A tryptophan on one helix is the most distinctive residue of the site studied here, where it sits among glycines, alanines, leucines, an isoleucine, a histidine and a few charged side chains. The target was a bacterial DUF2383 domain-containing protein, possibly just one domain of it, and the binder was a 94-residue helical minibinder. None of these binders was made or assayed, so every structure and outcome is a computed prediction.

Target sequence: MNTISTLNNLIETLKDGQNGFADAAQDVPDADLKSLFLGYSQQRAQFAGELQGLVKSLGEDEPTDSGSLGGAIHRGWIDLKAALSTRDNHAILSECERGEDVAVAAYKKALEQKELPVNVIDIVQTQYATVKATHDHIRNLRDSLVAA

Starting binder: SRIRRALINALKLLLKLLKKMIKRAKGKTKKILKKLQKKVKKVLKRAKKGEVSKKEATAFVDYVENTFRKNAKKFKKLGVLSPYVQIEWIGPSQ

The predicted pose of the binder on its target:
């Protein structure tokens, strides 16, 4: 997979995450969790913009600018299940953690590409550290609700 | 209502996925997917008319998820299920 394709795959995943956190923010009643999810949504939008800039600098004027069909289905199905039943914070955090597993895996796969320029590796690795930390924070929040 | 809007949206997206899966599928797998597609189209049409109750919507959600779980290997082989769909309907590998 070449550098542009690798970056576009990450952008797609980041757009899915942006939308996922925005949707999760709508579903949580807790103001602190709502603010946290909106912050993560903005972070993913910023990361996508950074990678879109890299794609343009590599000569592709039309980087990926949207999420995937699979991400949209996941979000829509979650919204349907929430409408049909009471959803608590643990369930919402569990769904976020599962979505973030996809993002962590996508970044790991991207960093395994031997063809990436050093400046691209540096940006992707910096973003990966934050994506992994976000995933771990979501998992810890979910687990703290179960332990209580 | 929220249930009506969420159901319509979810079923429209599911039909997009089923179209991709049916294009790849053959034999028994294709027949299973076409049967599911017919049921989804019927429920979607009734949902647009406001004719689907919460109980019916819940039962249909279960039906879809069970269909994907029962046919997980066959559907995964088609190569069009994203990680998100696999996690949501089939669950993580145990």

The binder's first, third and fourth helices met the target around that tryptophan, Trp77. Each variant was built from the current lead, initially the starting binder, and compared with it.

## Variant 1: Trp89Tyr

Binder Trp89, in the fourth helix, lay against target Ile73 and Trp77. With tyrosine there, the design was inferior by the score. The variant could not be placed reliably on the target, so its contacts were unknown. The smaller, more polar ring may have covered this hydrophobic patch less well.

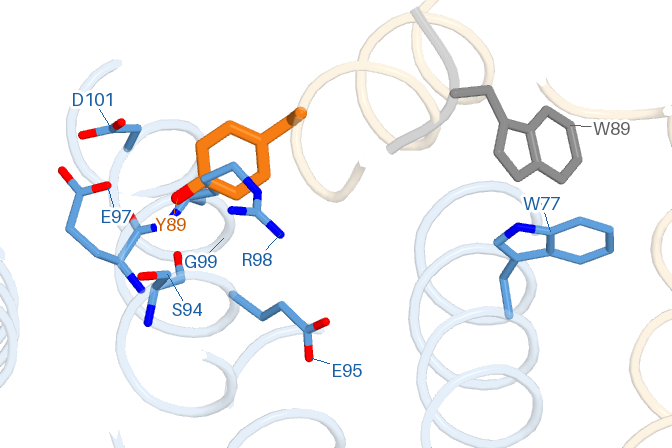
Trp89Tyr overlaid on the earlier design's pose, with the old side chain gray, the new one orange and target residues, including Trp77 and Arg98, blue. These views use one predicted model apiece and draw its polar contacts as dashes; the text follows the consensus of the predictions, so the two can differ.

## Variant 2: Ala57Val

In the binder's third helix, Ala57 touched target Leu84. Valine left the predicted stability about where it was, and the change was not kept. It reached the same leucine and nothing else, so its extra carbons apparently added little.

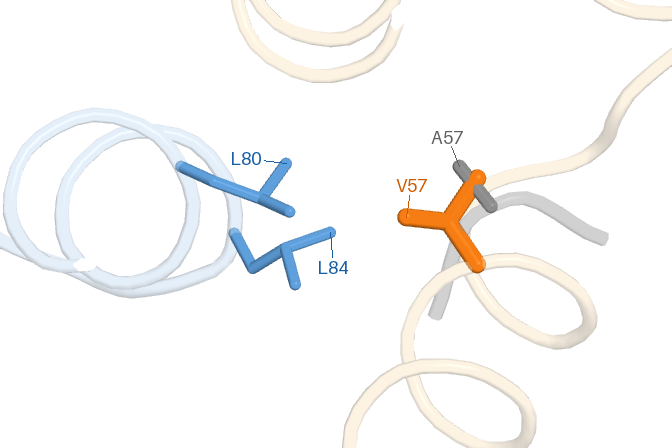
Ala57Val beside target Leu80 and Leu84.

## Variant 3: Glu88Leu

Binder Glu88, in the fourth helix, hydrogen-bonded to target His74, rested on Trp77 and formed a salt bridge with Lys81. Leucine was predicted to stabilize the complex, and this variant became the current lead.

Leu88 gave up the polar bonds and settled against Ile73, His74 and Trp77. Next door, binder Ile87 gained contact with His74 and a backbone hydrogen bond to target Arg98. Shielding a carboxylate from water is costly, so a hydrocarbon side chain probably suited this largely nonpolar spot better.

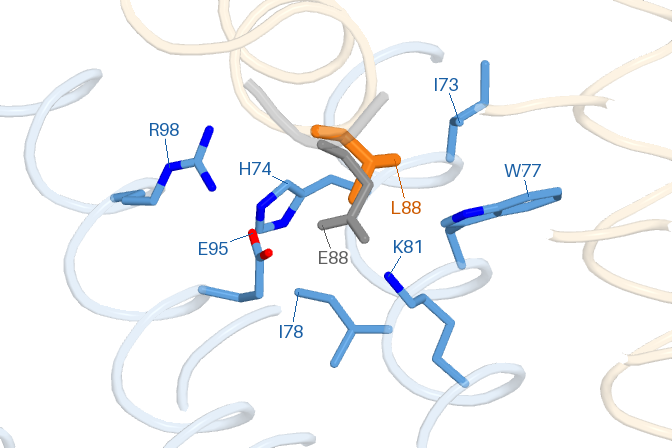
Glu88Leu among target Ile73, His74, Trp77 and Lys81.

## Variant 4: Ile3Tyr and Lys16Arg

Both changes fell in the binder's first helix, where Ile3 met target Ala83 and Leu84, and Lys16 met Leu69. The pair was neither superior nor inferior by the score and was set aside. Each new side chain kept its predecessor's partners, which suggested some tolerance at these positions, although opposing effects could have cancelled.

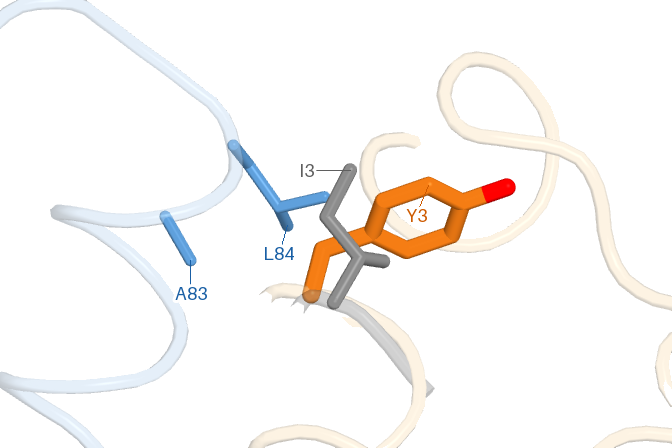
Ile3Tyr next to target Ala83 and Leu84.

## Variant 5: Tyr84Phe

From the binder's fourth helix, Tyr84 spread over target Asp16, Gly70, Gly71, His74, Gly99 and Val102. Removing its hydroxyl was predicted to destabilize the complex. Phenylalanine retained these neighbours except Gly99. The hydroxyl may have improved the fit or suited the polar surroundings of Asp16, though no hydrogen bond from it was identified.

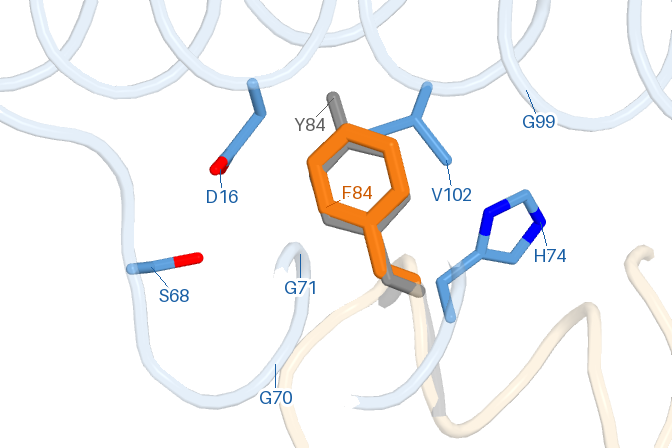
Tyr84Phe with target Asp16, Gly70, Gly71, His74, Gly99 and Val102.

## Variant 6: Ala10Val

Ala10, in the binder's first helix, sat against target Trp77 and Leu80. Valine made no clear difference by the score, and the current lead stood. Val10 held on to Trp77 but exchanged Leu80 for Gly76, while binder Leu13 picked up target Leu69. The added bulk seemed to redistribute the packing without improving it.

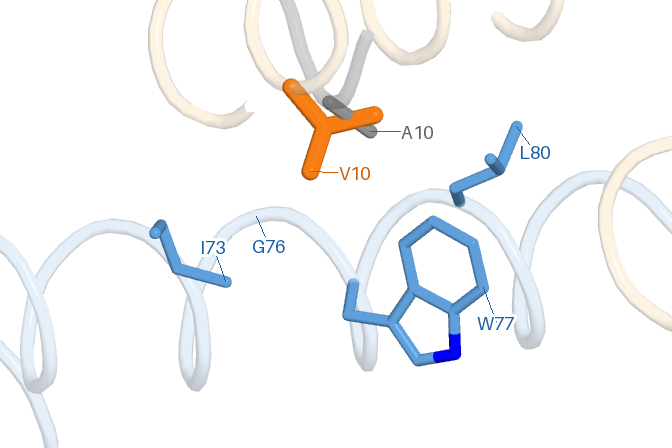
Ala10Val near target Ile73, Gly76, Trp77 and Leu80.

## Variant 7: Trp89Lys

This change put a flexible, charged side chain in place of the binder indole that covered target Ile73 and Trp77. The result was inferior by the score. Lys89 made neither contact and lay close to the like charge of target Lys81, and binder Leu88 lost touch with Ile73. Repulsion may have contributed, but since neutral tyrosine also fell short, loss of the broad indole surface was the likelier common cause.

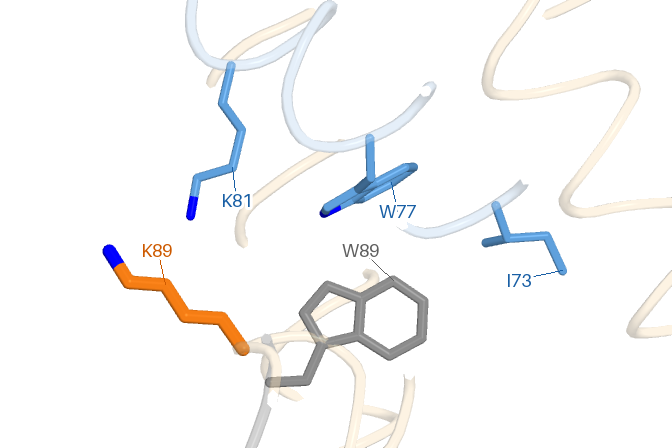
Trp89Lys with target Ile73, Trp77 and Lys81.

## Variant 8: Ala6Glu and Val61Lys

Ala6, in the binder's first helix, touched target Leu80, while Val61, in the third, touched Trp77, Leu80 and Lys81. Together the changes were predicted to stabilize the complex, and both were carried into the new current lead.

Glu6 extended across Asp79, Leu80 and Ala83, despite sharing a negative charge with Asp79. Lys61 lay along Trp77, Lys81 and Leu84. Meanwhile binder Ala57 drew away from Leu84, and binder Glu65 lost its salt bridge to Lys81. The longer side chains perhaps covered nonpolar surface with their methylenes while leaving their charges in water. Neither was tried alone, so the gain could not be assigned to either.

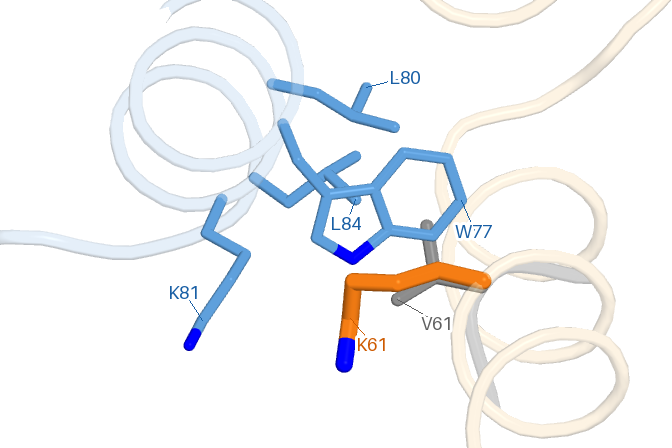
Val61Lys alongside target Trp77, Leu80, Lys81 and Leu84.

## Variant 9: Ala57Leu

By now, binder Ala57 only grazed target Leu84. Leucine in its place proved inferior by the score. Leu57 did reach Leu80 and Leu84, but binder Ile3 lost Leu84, and Glu6 lost Leu80 and Ala83. Valine had been tolerated in the starting design, so the larger leucine, now near Lys61, may have crowded the first helix off this patch.

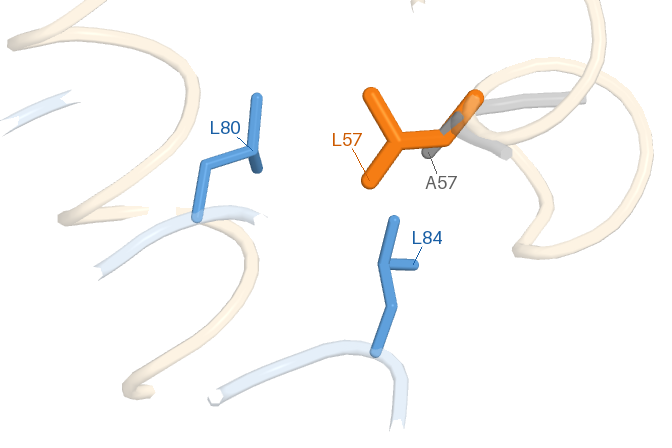
Ala57Leu facing target Leu80 and Leu84.

## Variant 10: Tyr84Ala

Binder Tyr84, whose ring lay over target Asp16, Gly70, Gly71, His74 and Val102, was cut back to alanine. A large destabilization was predicted. Ala84 reached only His74, and binder Ile87 lost its contact with that histidine. Glycines leave a shallow hollow in a helix surface, which a flat ring probably filled and a methyl group could not.

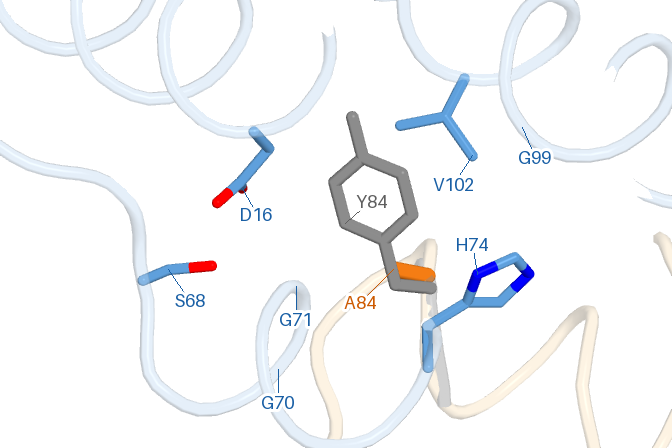
Tyr84Ala with target Asp16, Gly70, Gly71, His74 and Val102.

## Variant 11: Tyr84Phe

Phenylalanine was tried at binder position 84 in the lead that now carried Glu6 and Lys61, with the tyrosine touching target Asp16, Gly70, Gly71, His74 and Val102. Once more it was inferior by the score. This time the partners were identical before and after, so contacts did not explain the loss. Across the variants at this position, the ring appeared to matter greatly, and the hydroxyl to add something further.

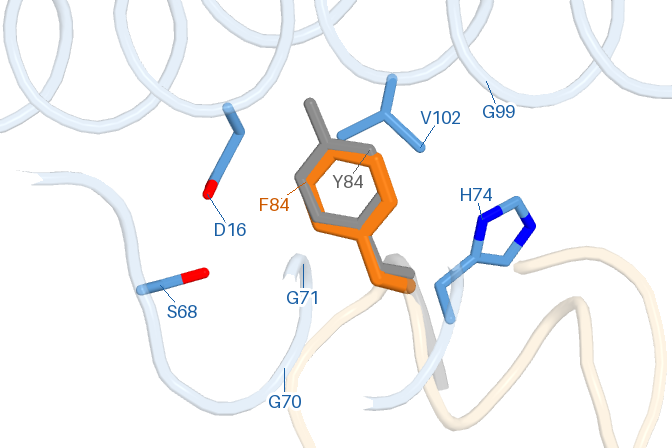
Tyr84Phe near target Asp16, Gly70, Gly71, His74 and Val102.

## Variant 12: Arg2Glu

At the start of the binder's first helix, Arg2 formed a salt bridge with target Asp27 and leaned on Ala83. Reversing the charge had no appreciable effect on predicted stability, and arginine stayed. Glu2 kept Ala83 and paired with target Arg87 instead. With both an acid and a base in reach, one salt bridge evidently substituted for the other.

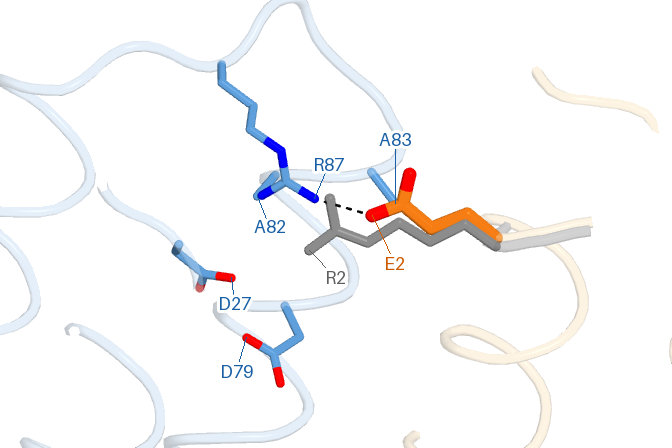
Arg2Glu with target Asp27, Ala83 and Arg87.

## Variant 13: Leu13Ile

Leu13, in the binder's first helix, rested against target Ala72 and Ile73. Its isomer isoleucine was predicted to destabilize the complex. The partners stayed the same and offered no explanation. Isoleucine branches closer to the backbone, which might have fitted the helix or the surface less comfortably.

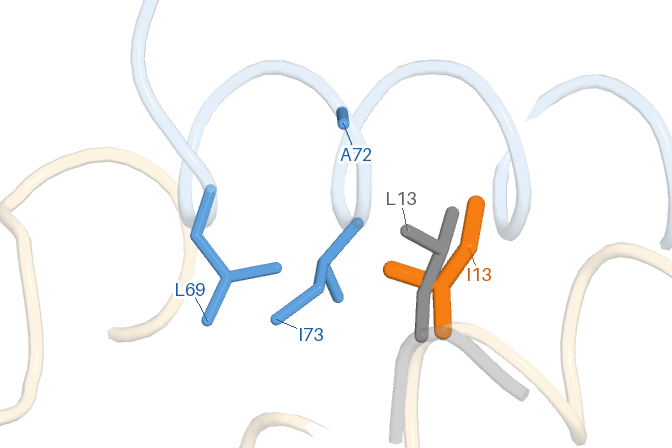
Leu13Ile beside target Leu69, Ala72 and Ile73.

## Variant 14: Gly91Ala

Binder Gly91 lay in the loop after the fourth helix and had no consistent contact with the target. The alanine variant was superior by the score and became the current lead. Ala91 had no lasting target partner either, so any benefit was presumably indirect. Alanine restricts the backbone more than glycine does and may have steadied the binder's tail.

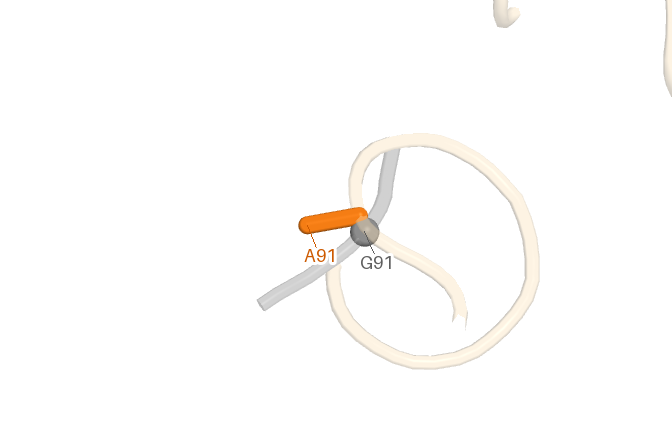
Gly91Ala, with no target residue near enough to be drawn.

## Variant 15: Glu65Leu

In the binder's third helix, Glu65 both lay against target Trp77 and hydrogen-bonded to it. Leucine was predicted to destabilize the complex severely. Leu65 still touched Trp77 but could not form the hydrogen bond, and binder Leu88 slipped away from Ile73. The glutamate had probably satisfied the indole NH and helped orient the ring. The same substitution had been favored at position 88, so the worth of a glutamate seemed to depend on the particular bond it made.

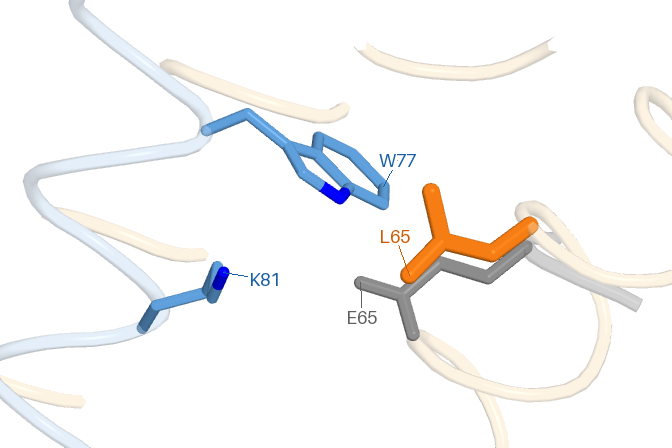
Glu65Leu next to target Trp77 and Lys81.

## The final design

The best design overall was variant 14, which carried Ala6Glu, Val61Lys, Glu88Leu and Gly91Ala. It was far superior to the starting binder by the score, and its interface was predicted with confidence.

Final binder: SRIRRELINALKLLLKLLKKMIKRAKGKTKKILKKLQKKVKKVLKRAKKGEVSKKEATAFKDYVENTFRKNAKKFKKLGVLSPYVQILWIAPSQ

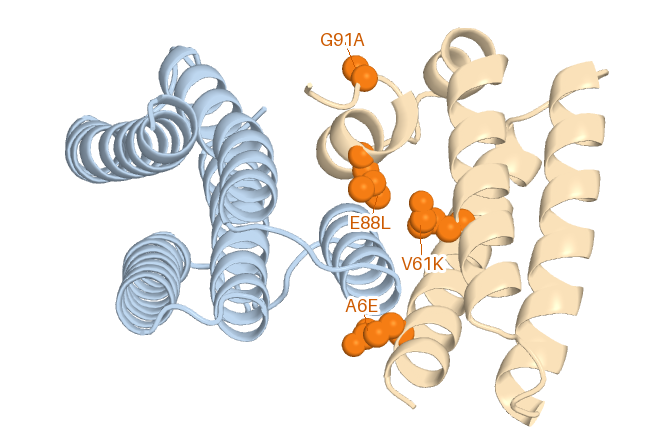
The whole final complex, with the target pale blue, the binder pale orange and the side chains that differ from the start as orange spheres.

## What this target wants

The predictions favor a binder that surrounds target Trp77 and Ile73 with nonpolar side chains while preserving a hydrogen bond to the tryptophan. In this binder, that means tryptophan at 89, leucine at 88, leucine rather than isoleucine at 13, and glutamate at 65 for the hydrogen bond. The other main anchor is a tyrosine at 84, lying over target Gly70 and Gly71 among Asp16, His74 and Val102.

Around target Leu80 and Leu84, the predictions favor Glu6 and Lys61 as a pair, with a small residue at 57. Alanine is preferred to glycine at loop position 91, away from the target. Binder position 2 accepts either charge, position 10 takes alanine or valine, and tyrosine at 3 is tolerated together with arginine at 16.

The predictions argue against removing the ring or hydroxyl of Tyr84, giving up the Glu65 hydrogen bond, replacing Trp89 with a smaller or positively charged residue, and crowding position 57 with leucine.